Changing a minibinder against an RHS repeat protein

The target is an RHS repeat protein from Enterobacterales, possibly a single domain of it: MRNGAEQRTTYGYDAFGRRSWKQDAFGVTTFVWDGNRLLSELRGGRSHLWIYEDDSFAPLAQISLGKGDTEHDAEVYWYHNDVSGMPRELTGAGGEIAWRADTA

The starting binder: MSDEERKAVLKRDYRILAAVLEKLPEATGSEEFERKLEERLANLRGDDLLEQLKKLHKNISEIYREYREAKRRSQ

Structure prediction before any mutation:
Amino acid sequence: MRNGAEQRTTYGYDAFGRRSWKQDAFGVTTFVWDGNRLLSELRGGRSHLWIYEDDSFAPLAQISLGKGDTEHDAEVYWYHNDVSGMPRELTGAGGEIAWRADTA
Amino acid sequence: MSDEERKAVLKRDYRILAAVLEKLPEATGSEEFERKLEERLANLRGDDLLEQLKKLHKNISEIYREYREAKRRSQ
Repeated sequence: MRNGAEQRTTYGYDAFGRRSWKQDAFGVTTFVWDGNRLLSELRGGRSHLWIYEDDSFAPLAQISLGKGDTEHDAEVYWYHNDVSGMPRELTGAGGEIAWRADTA
Repeated sequence: MSDEERKAVLKRDYRILAAVLEKLPEATGSEEFERKLEERLANLRGDDLLEQLKKLHKNISEIYREYREAKRRSQ
């Protein structure tokens, strides 16, 4: 069978047992960690990095770099979290909404 | 993933974070800061890259928090 798509994912781990990469039918994703906080994700030339508040899992900002961009093209998005620290919205530098969680 | 591939990912992240700092003039107006950054990049080793990245990440977190507060007050 030459073209069957399978839901098979393979993982690699760092010395601390955290996932450092994964490979699925669509490509490889690489992860960088600080403890249990995800610092970055790289897939297909696209990067996402996360800035957190001090010793916290509450994200403050996401930095995104698109495929083919140089580092100076990186965009900063600001997290707006609810009182529990859960992200509800990301806004760009001009205040535009880039993502918003829907309320059921 | 090989050690070389991991080092490349860490150096890419470091360069992205450094470029983001250059975009925030309030944060990077010092030639001394930029000189120290270049010295750190020139001396990076694989076993130190993650710790250097964590330090830069912490500096950016502090700067971003101050920037966000200042922008909120100007509104």

Every structure and every effect on binding described here is a computed prediction, not a measurement.

With the starting binder as the working design, what comes of I to N at position 16 and K to H at position 23, both in its first helix?

Prediction: The design comes out far behind, with no reliable placement on the target. Binder I16 lay against target L49, L65 and E71, while binder K23 hydrogen-bonded to the target backbone at H72 and A74. Polar asparagine probably suits those leucines poorly, though either change could be responsible.

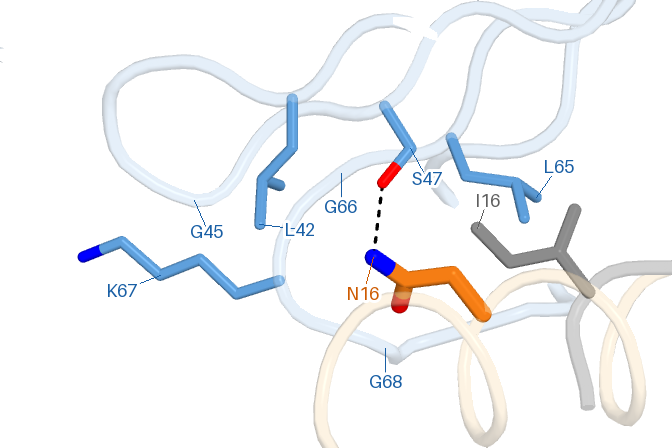
I to N at position 16 with target L42 and L65, showing the old side chain in gray, the new in orange and target residues in blue. Throughout, dashed lines are the polar contacts of just the one model drawn; the text counts only contacts that most of the models share.

What about K to R at position 23, with L to Y at position 50 in the third helix?

Prediction: Predicted affinity rises, and this becomes the working design. Leucine only grazed target V32 and W33, whereas tyrosine, with its hydroxyl, hydrogen-bonds to the W33 backbone. That may outweigh two losses: arginine bonds to target A74 but not H72, and binder K54 loses its salt bridge to target D34.

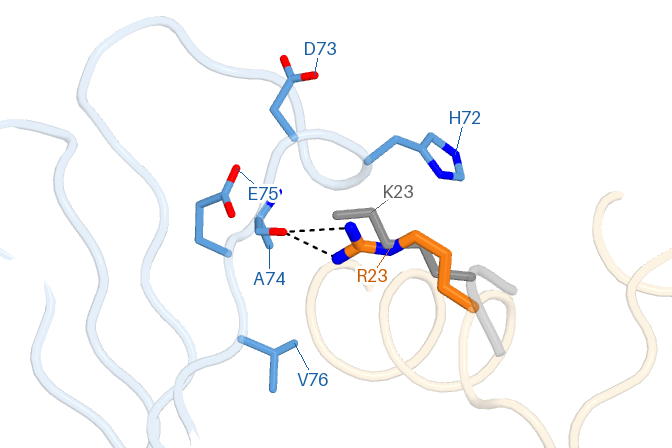
K to R at position 23, with target H72 and A74.

How do R to W at position 6 and H to F at position 57 fare?

Prediction: Together they are predicted to weaken binding greatly. Binder R6, in the first helix, had no lasting contact, and binder H57, in the third, rested on target L39 and I51. No dependable complex emerges, and the old contacts do not explain the loss.

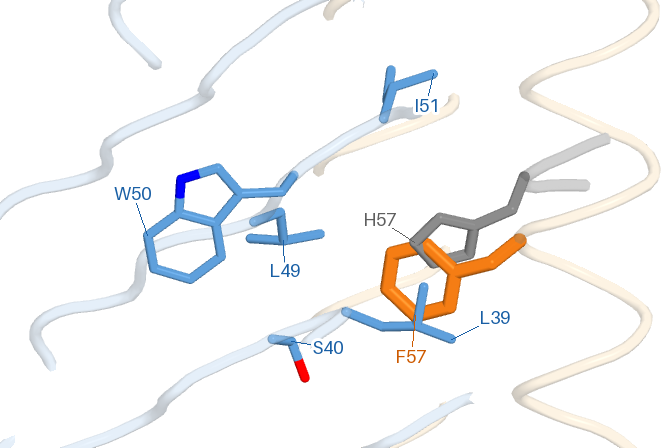
H to F at position 57, with target L39, L49 and I51.

What if H to F at position 57 comes with L to F at position 24 and Y to L at position 64?

Prediction: This design comes out ahead and becomes the working design. Binder F57 adds target L49 to its contacts with L39 and I51, suggesting that a nonpolar ring suits this hydrophobic patch. At position 64, leucine keeps target W78 and trades target L60 for I51. Position 24, in a binder loop, has no lasting contact before or after.

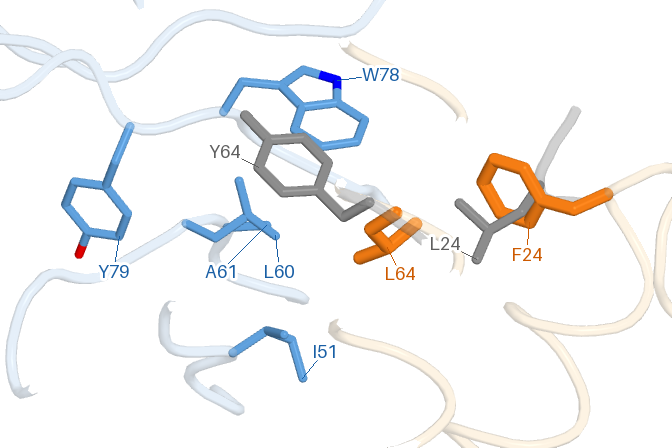
Y to L at position 64 and L to F at position 24, with target I51 and W78.

What follows from D to F at position 13, L to I at position 64 and R to I at position 68?

Prediction: Predicted affinity falls sharply, and the binder's placement is uncertain. Binder D13 hydrogen-bonded to target S40, and binder R68 to target H80 and the Y79 backbone. Their nonpolar replacements cannot make those bonds. Isoleucine at 64 may also fit target I51 and W78 differently.

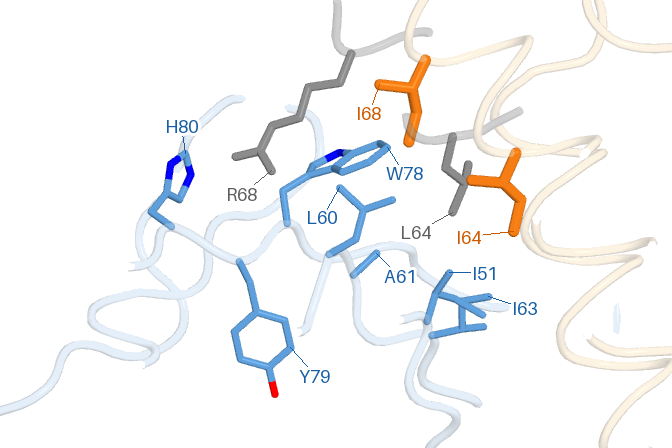
R to I at position 68 and L to I at position 64, overlaid on the earlier complex with target W78 and H80.

What about M to Q at position 1, L to K at position 53 and F to Y at position 57?

Prediction: The design lands far behind. Binder Q1 and K53 gain hydrogen bonds to target T30 and the W33 backbone, respectively, but binder Y50 loses its own bond to that backbone. Binder Y57 also loses target L49, and binder K54 leaves target D34. The new bonds apparently cannot make up for these losses.

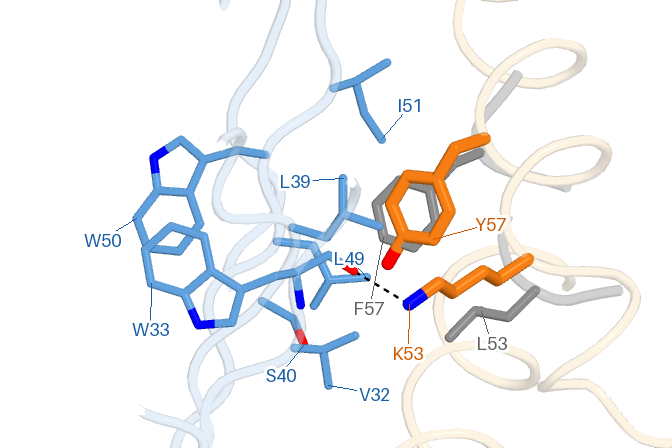
F to Y at position 57 and L to K at position 53, with target W33, L39 and L49.

What happens with L to R at position 10, Y to F at position 50 and L to Q at position 64?

Prediction: Binding is predicted to weaken greatly, with no trustworthy complex. Polar side chains replace the leucines that covered target V32, I51 and W78, and phenylalanine lacks the hydroxyl for bonding to target W33. Any of these could matter.

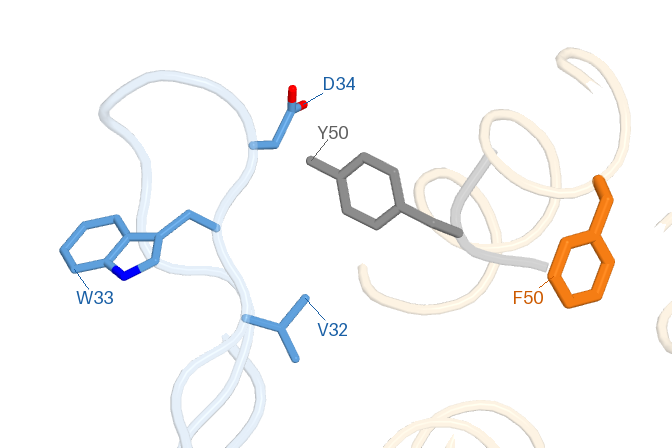
Y to F at position 50, overlaid on the earlier complex with target V32 and W33.

How do Y to I at position 14 and S to G at position 61 compare?

Prediction: Predicted affinity is about level, so the working design stays. Position 14 has no lasting contact either way. Glycine gives up serine's hydrogen bond to the backbone of target Y52, which suggests that bond is dispensable.

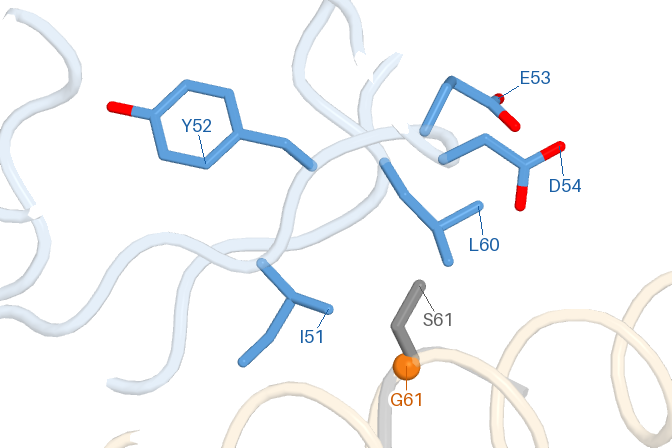
S to G at position 61, with target I51 and Y52.

And S to G at position 61 with R to W at position 6 and R to A at position 65?

Prediction: The result is roughly a tie, and the changes are not kept. Binder W6 now lies against target R18, R19 and V32, and binder D47 gains a salt bridge to target R18. Losing the bond to target Y52 and binder V9's contact with target L42 may offset these gains.

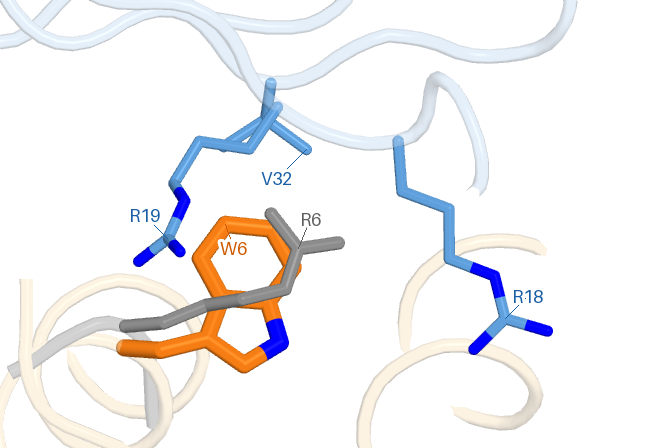
R to W at position 6, with target R18, R19 and V32.

What comes of A to F at position 19, F to L at position 57 and I to K at position 60?

Prediction: Predicted affinity falls steeply. Binder F19 loses target H72, binder L57 misses target L49, and binder K60 only brushes target I51, where isoleucine sat. Binder R23 also loses its bonds to the target backbone. A smaller side chain and a charged one probably cover the hydrophobic patch less well.

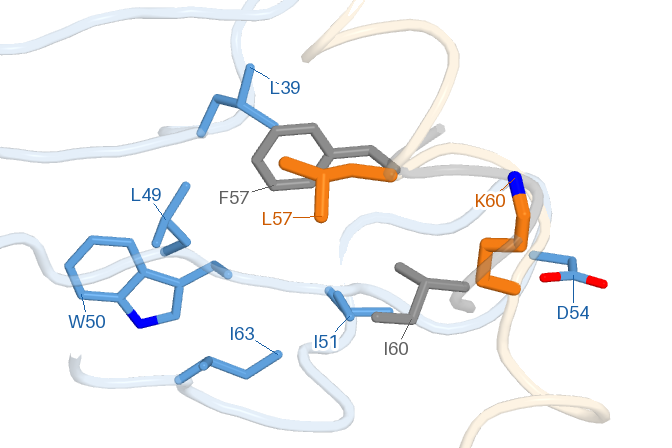
F to L at position 57 and I to K at position 60, with target L49 and I51.

What about R to L at position 12, L to Y at position 53 and I to M at position 60?

Prediction: This design comes out far behind and cannot be placed reliably. Binder R12 leaned on target L42 and hydrogen-bonded to target S47 and the G45 backbone, bonds leucine cannot supply. The other changes, near target V32 and I51, may contribute too.

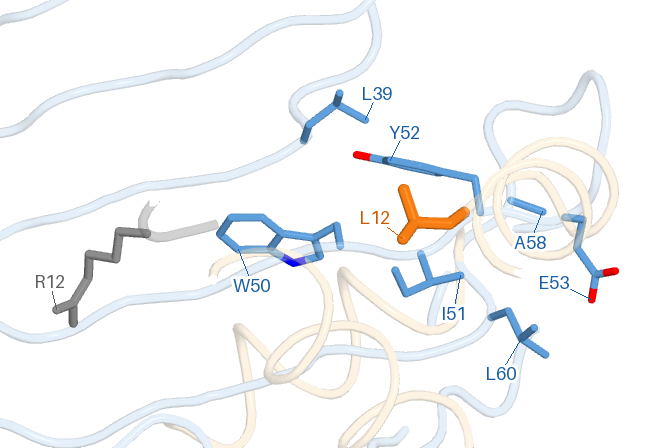
R to L at position 12, overlaid on the earlier complex with target L39, W50 and I51.

How do L to H at position 10, R to Y at position 12 and I to S at position 60 fare?

Prediction: They are predicted to weaken binding greatly, leaving the complex uncertain. Arginine's bonds to target G45 and S47 are again at stake, and more polar side chains replace those that touched target V32 and I51.

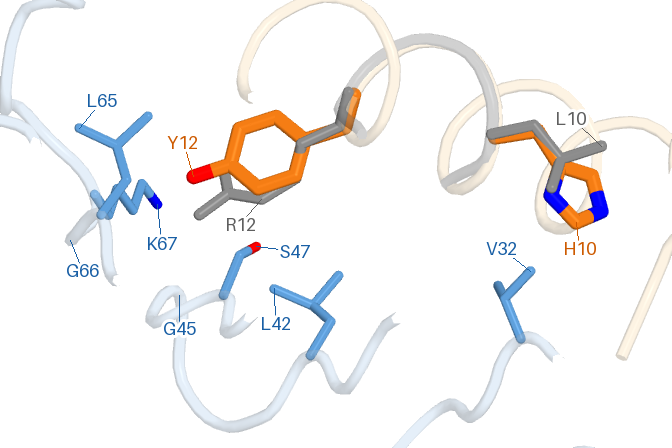
R to Y at position 12 and L to H at position 10, with target V32, L42 and S47.

What follows from L to S at position 10, Y to D at position 50 and F to I at position 57?

Prediction: Predicted affinity falls a long way, and no credible arrangement emerges. Binder L10 and Y50 both touched target V32, a poor partner for serine or aspartate. Losing the ring over target L39, L49 and I51 may add to the cost.

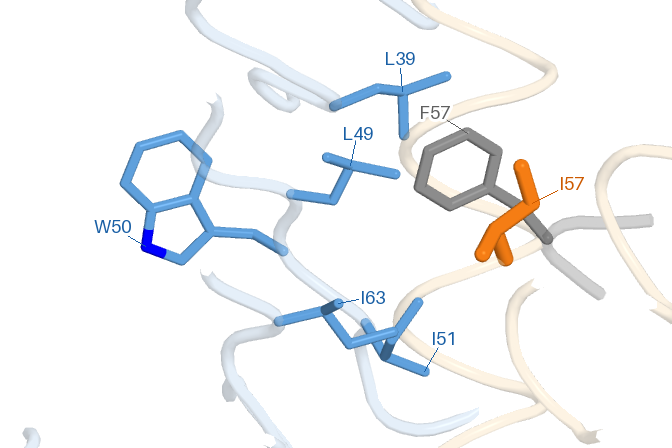
F to I at position 57, overlaid on the earlier complex with target L39, L49 and I51.

What happens with R to T at position 12, L to Y at position 64 and R to L at position 68?

Prediction: The design trails far behind. Binder T12 only grazes target S47, while binder Y64 and L68 retain just target W78. Both arginines' hydrogen bonds are gone, and binder I60, S61 and Y67 also lose contacts, suggesting that the third helix sits less snugly.

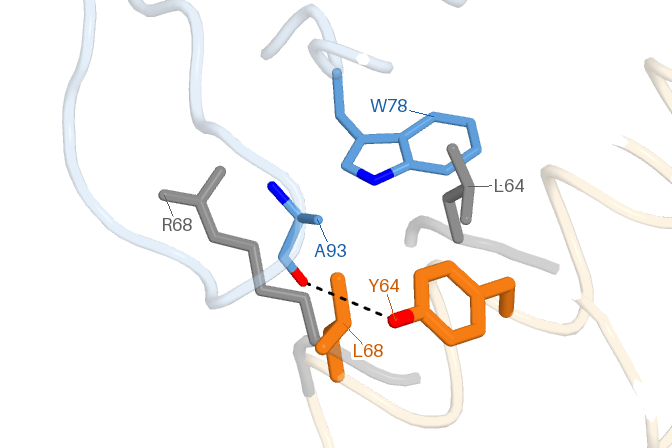
L to Y at position 64 and R to L at position 68, with target W78 and A93 and the old binder overlaid on the new complex.

What about R to E at position 15, A to M at position 19 and Y to Q at position 67?

Prediction: Predicted affinity falls. Binder E15 loses contact with target E71, perhaps because their negative charges repel. Methionine keeps target E71 but loses H72, and glutamine does not replace tyrosine's contact with target W78.

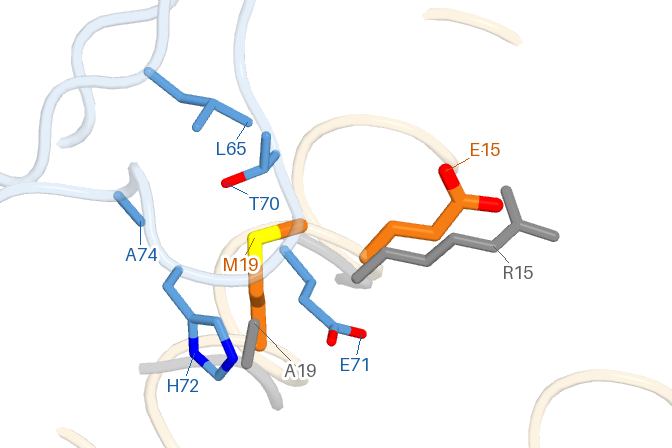
A to M at position 19 and R to E at position 15, with target E71 and H72.

Where do M to L at position 1, F to D at position 57 and R to A at position 68 lead?

Prediction: Binding is predicted to weaken greatly, with no dependable placement. Aspartate probably brings charge to the hydrophobic patch around target L49, and alanine cannot reproduce arginine's contacts with target W78, Y79 and H80. The effect of replacing binder M1, which touched target W21 and T30, cannot be separated out.

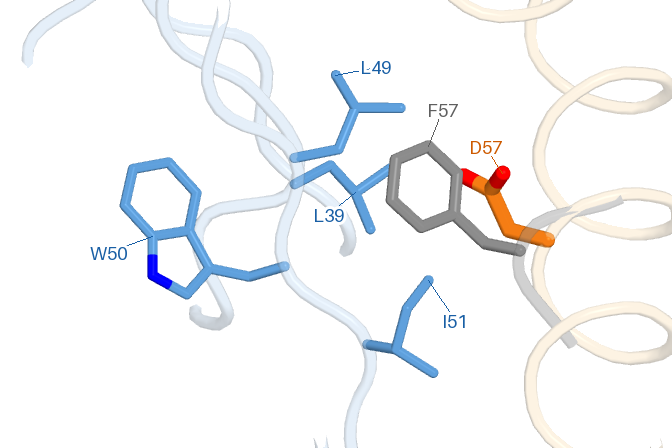
F to D at position 57, with target L39, L49 and I51.

How do L to M at position 17 and R to Y at position 65 compare?

Prediction: Predicted affinity holds about steady, and the working design stays. Methionine, also nonpolar, rests on target L49 as leucine did, while position 65 only skims the target either way.

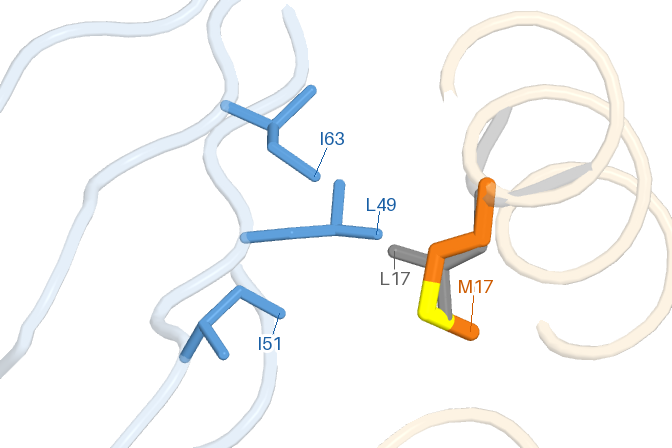
L to M at position 17, with target L49, I51 and I63.

What comes of D to E at position 48, I to V at position 60 and R to A at position 65, all in the third helix?

Prediction: They are predicted to strengthen binding, and all three enter the working design. Valine keeps the contact with target I51, alanine merely brushes target L60, and position 48 still has no lasting contact. Binder V9 loses target L42. These contacts do not explain the gain.

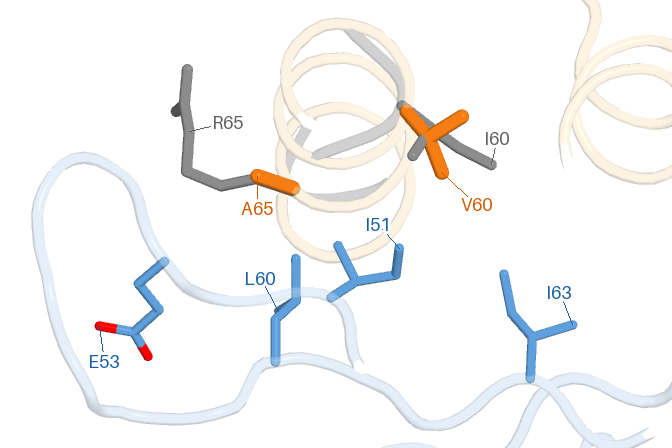
I to V at position 60 and R to A at position 65, with target I51 and L60.

What about R to Q at position 15, R to F at position 23 and V to I at position 60?

Prediction: The design comes out far behind, with no reliable complex. Binder R15 touched target E71, and binder R23 bonded to the target backbone at H72 and A74, which phenylalanine's side chain cannot do. Earlier working designs carried isoleucine at 60, so the lost arginines seem the likelier cause.

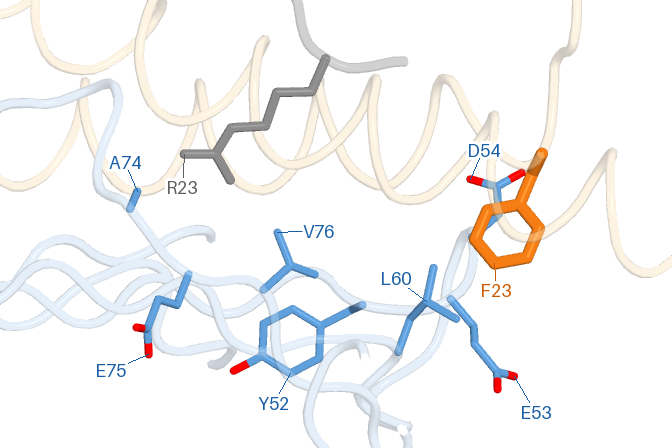
R to F at position 23, overlaid on the earlier complex with target A74, E75 and V76.

The best design overall comes out far ahead of the start in the prediction, with a confidently modelled interface. It carries the new residues R23, F24, E48, Y50, F57, V60, L64 and A65: MSDEERKAVLKRDYRILAAVLERFPEATGSEEFERKLEERLANLRGDELYEQLKKLFKNVSEILAEYREAKRRSQ

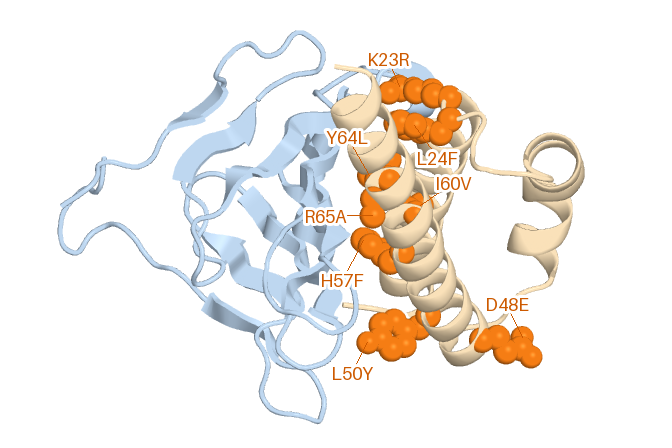
The whole final complex, with the target pale blue, the binder pale orange and side chains that differ from the start as orange spheres.

What does this target want from a binder?

Since changes always came in groups, each preference is an inference. The predictions favor nonpolar side chains over the target's strands: binder L10 on target V32, binder I16 and L17 on target L49, binder F57 across target L39, L49 and I51, binder V60 on target I51, and binder L64 between target I51 and W78.

Around that core, they favor hydrogen-bonding side chains: binder R12 to target G45 and S47, binder D13 to target S40, binder R23 to target H72 and A74, binder Y50 to target W33, and binder R68 to target Y79 and H80. Binder positions 14, 61 and 65 appear more forgiving.

The predictions argue against polar or charged replacements at binder positions 10, 16, 57 and 60, a negative charge facing target E71, and giving up the arginines at binder positions 12, 23 and 68.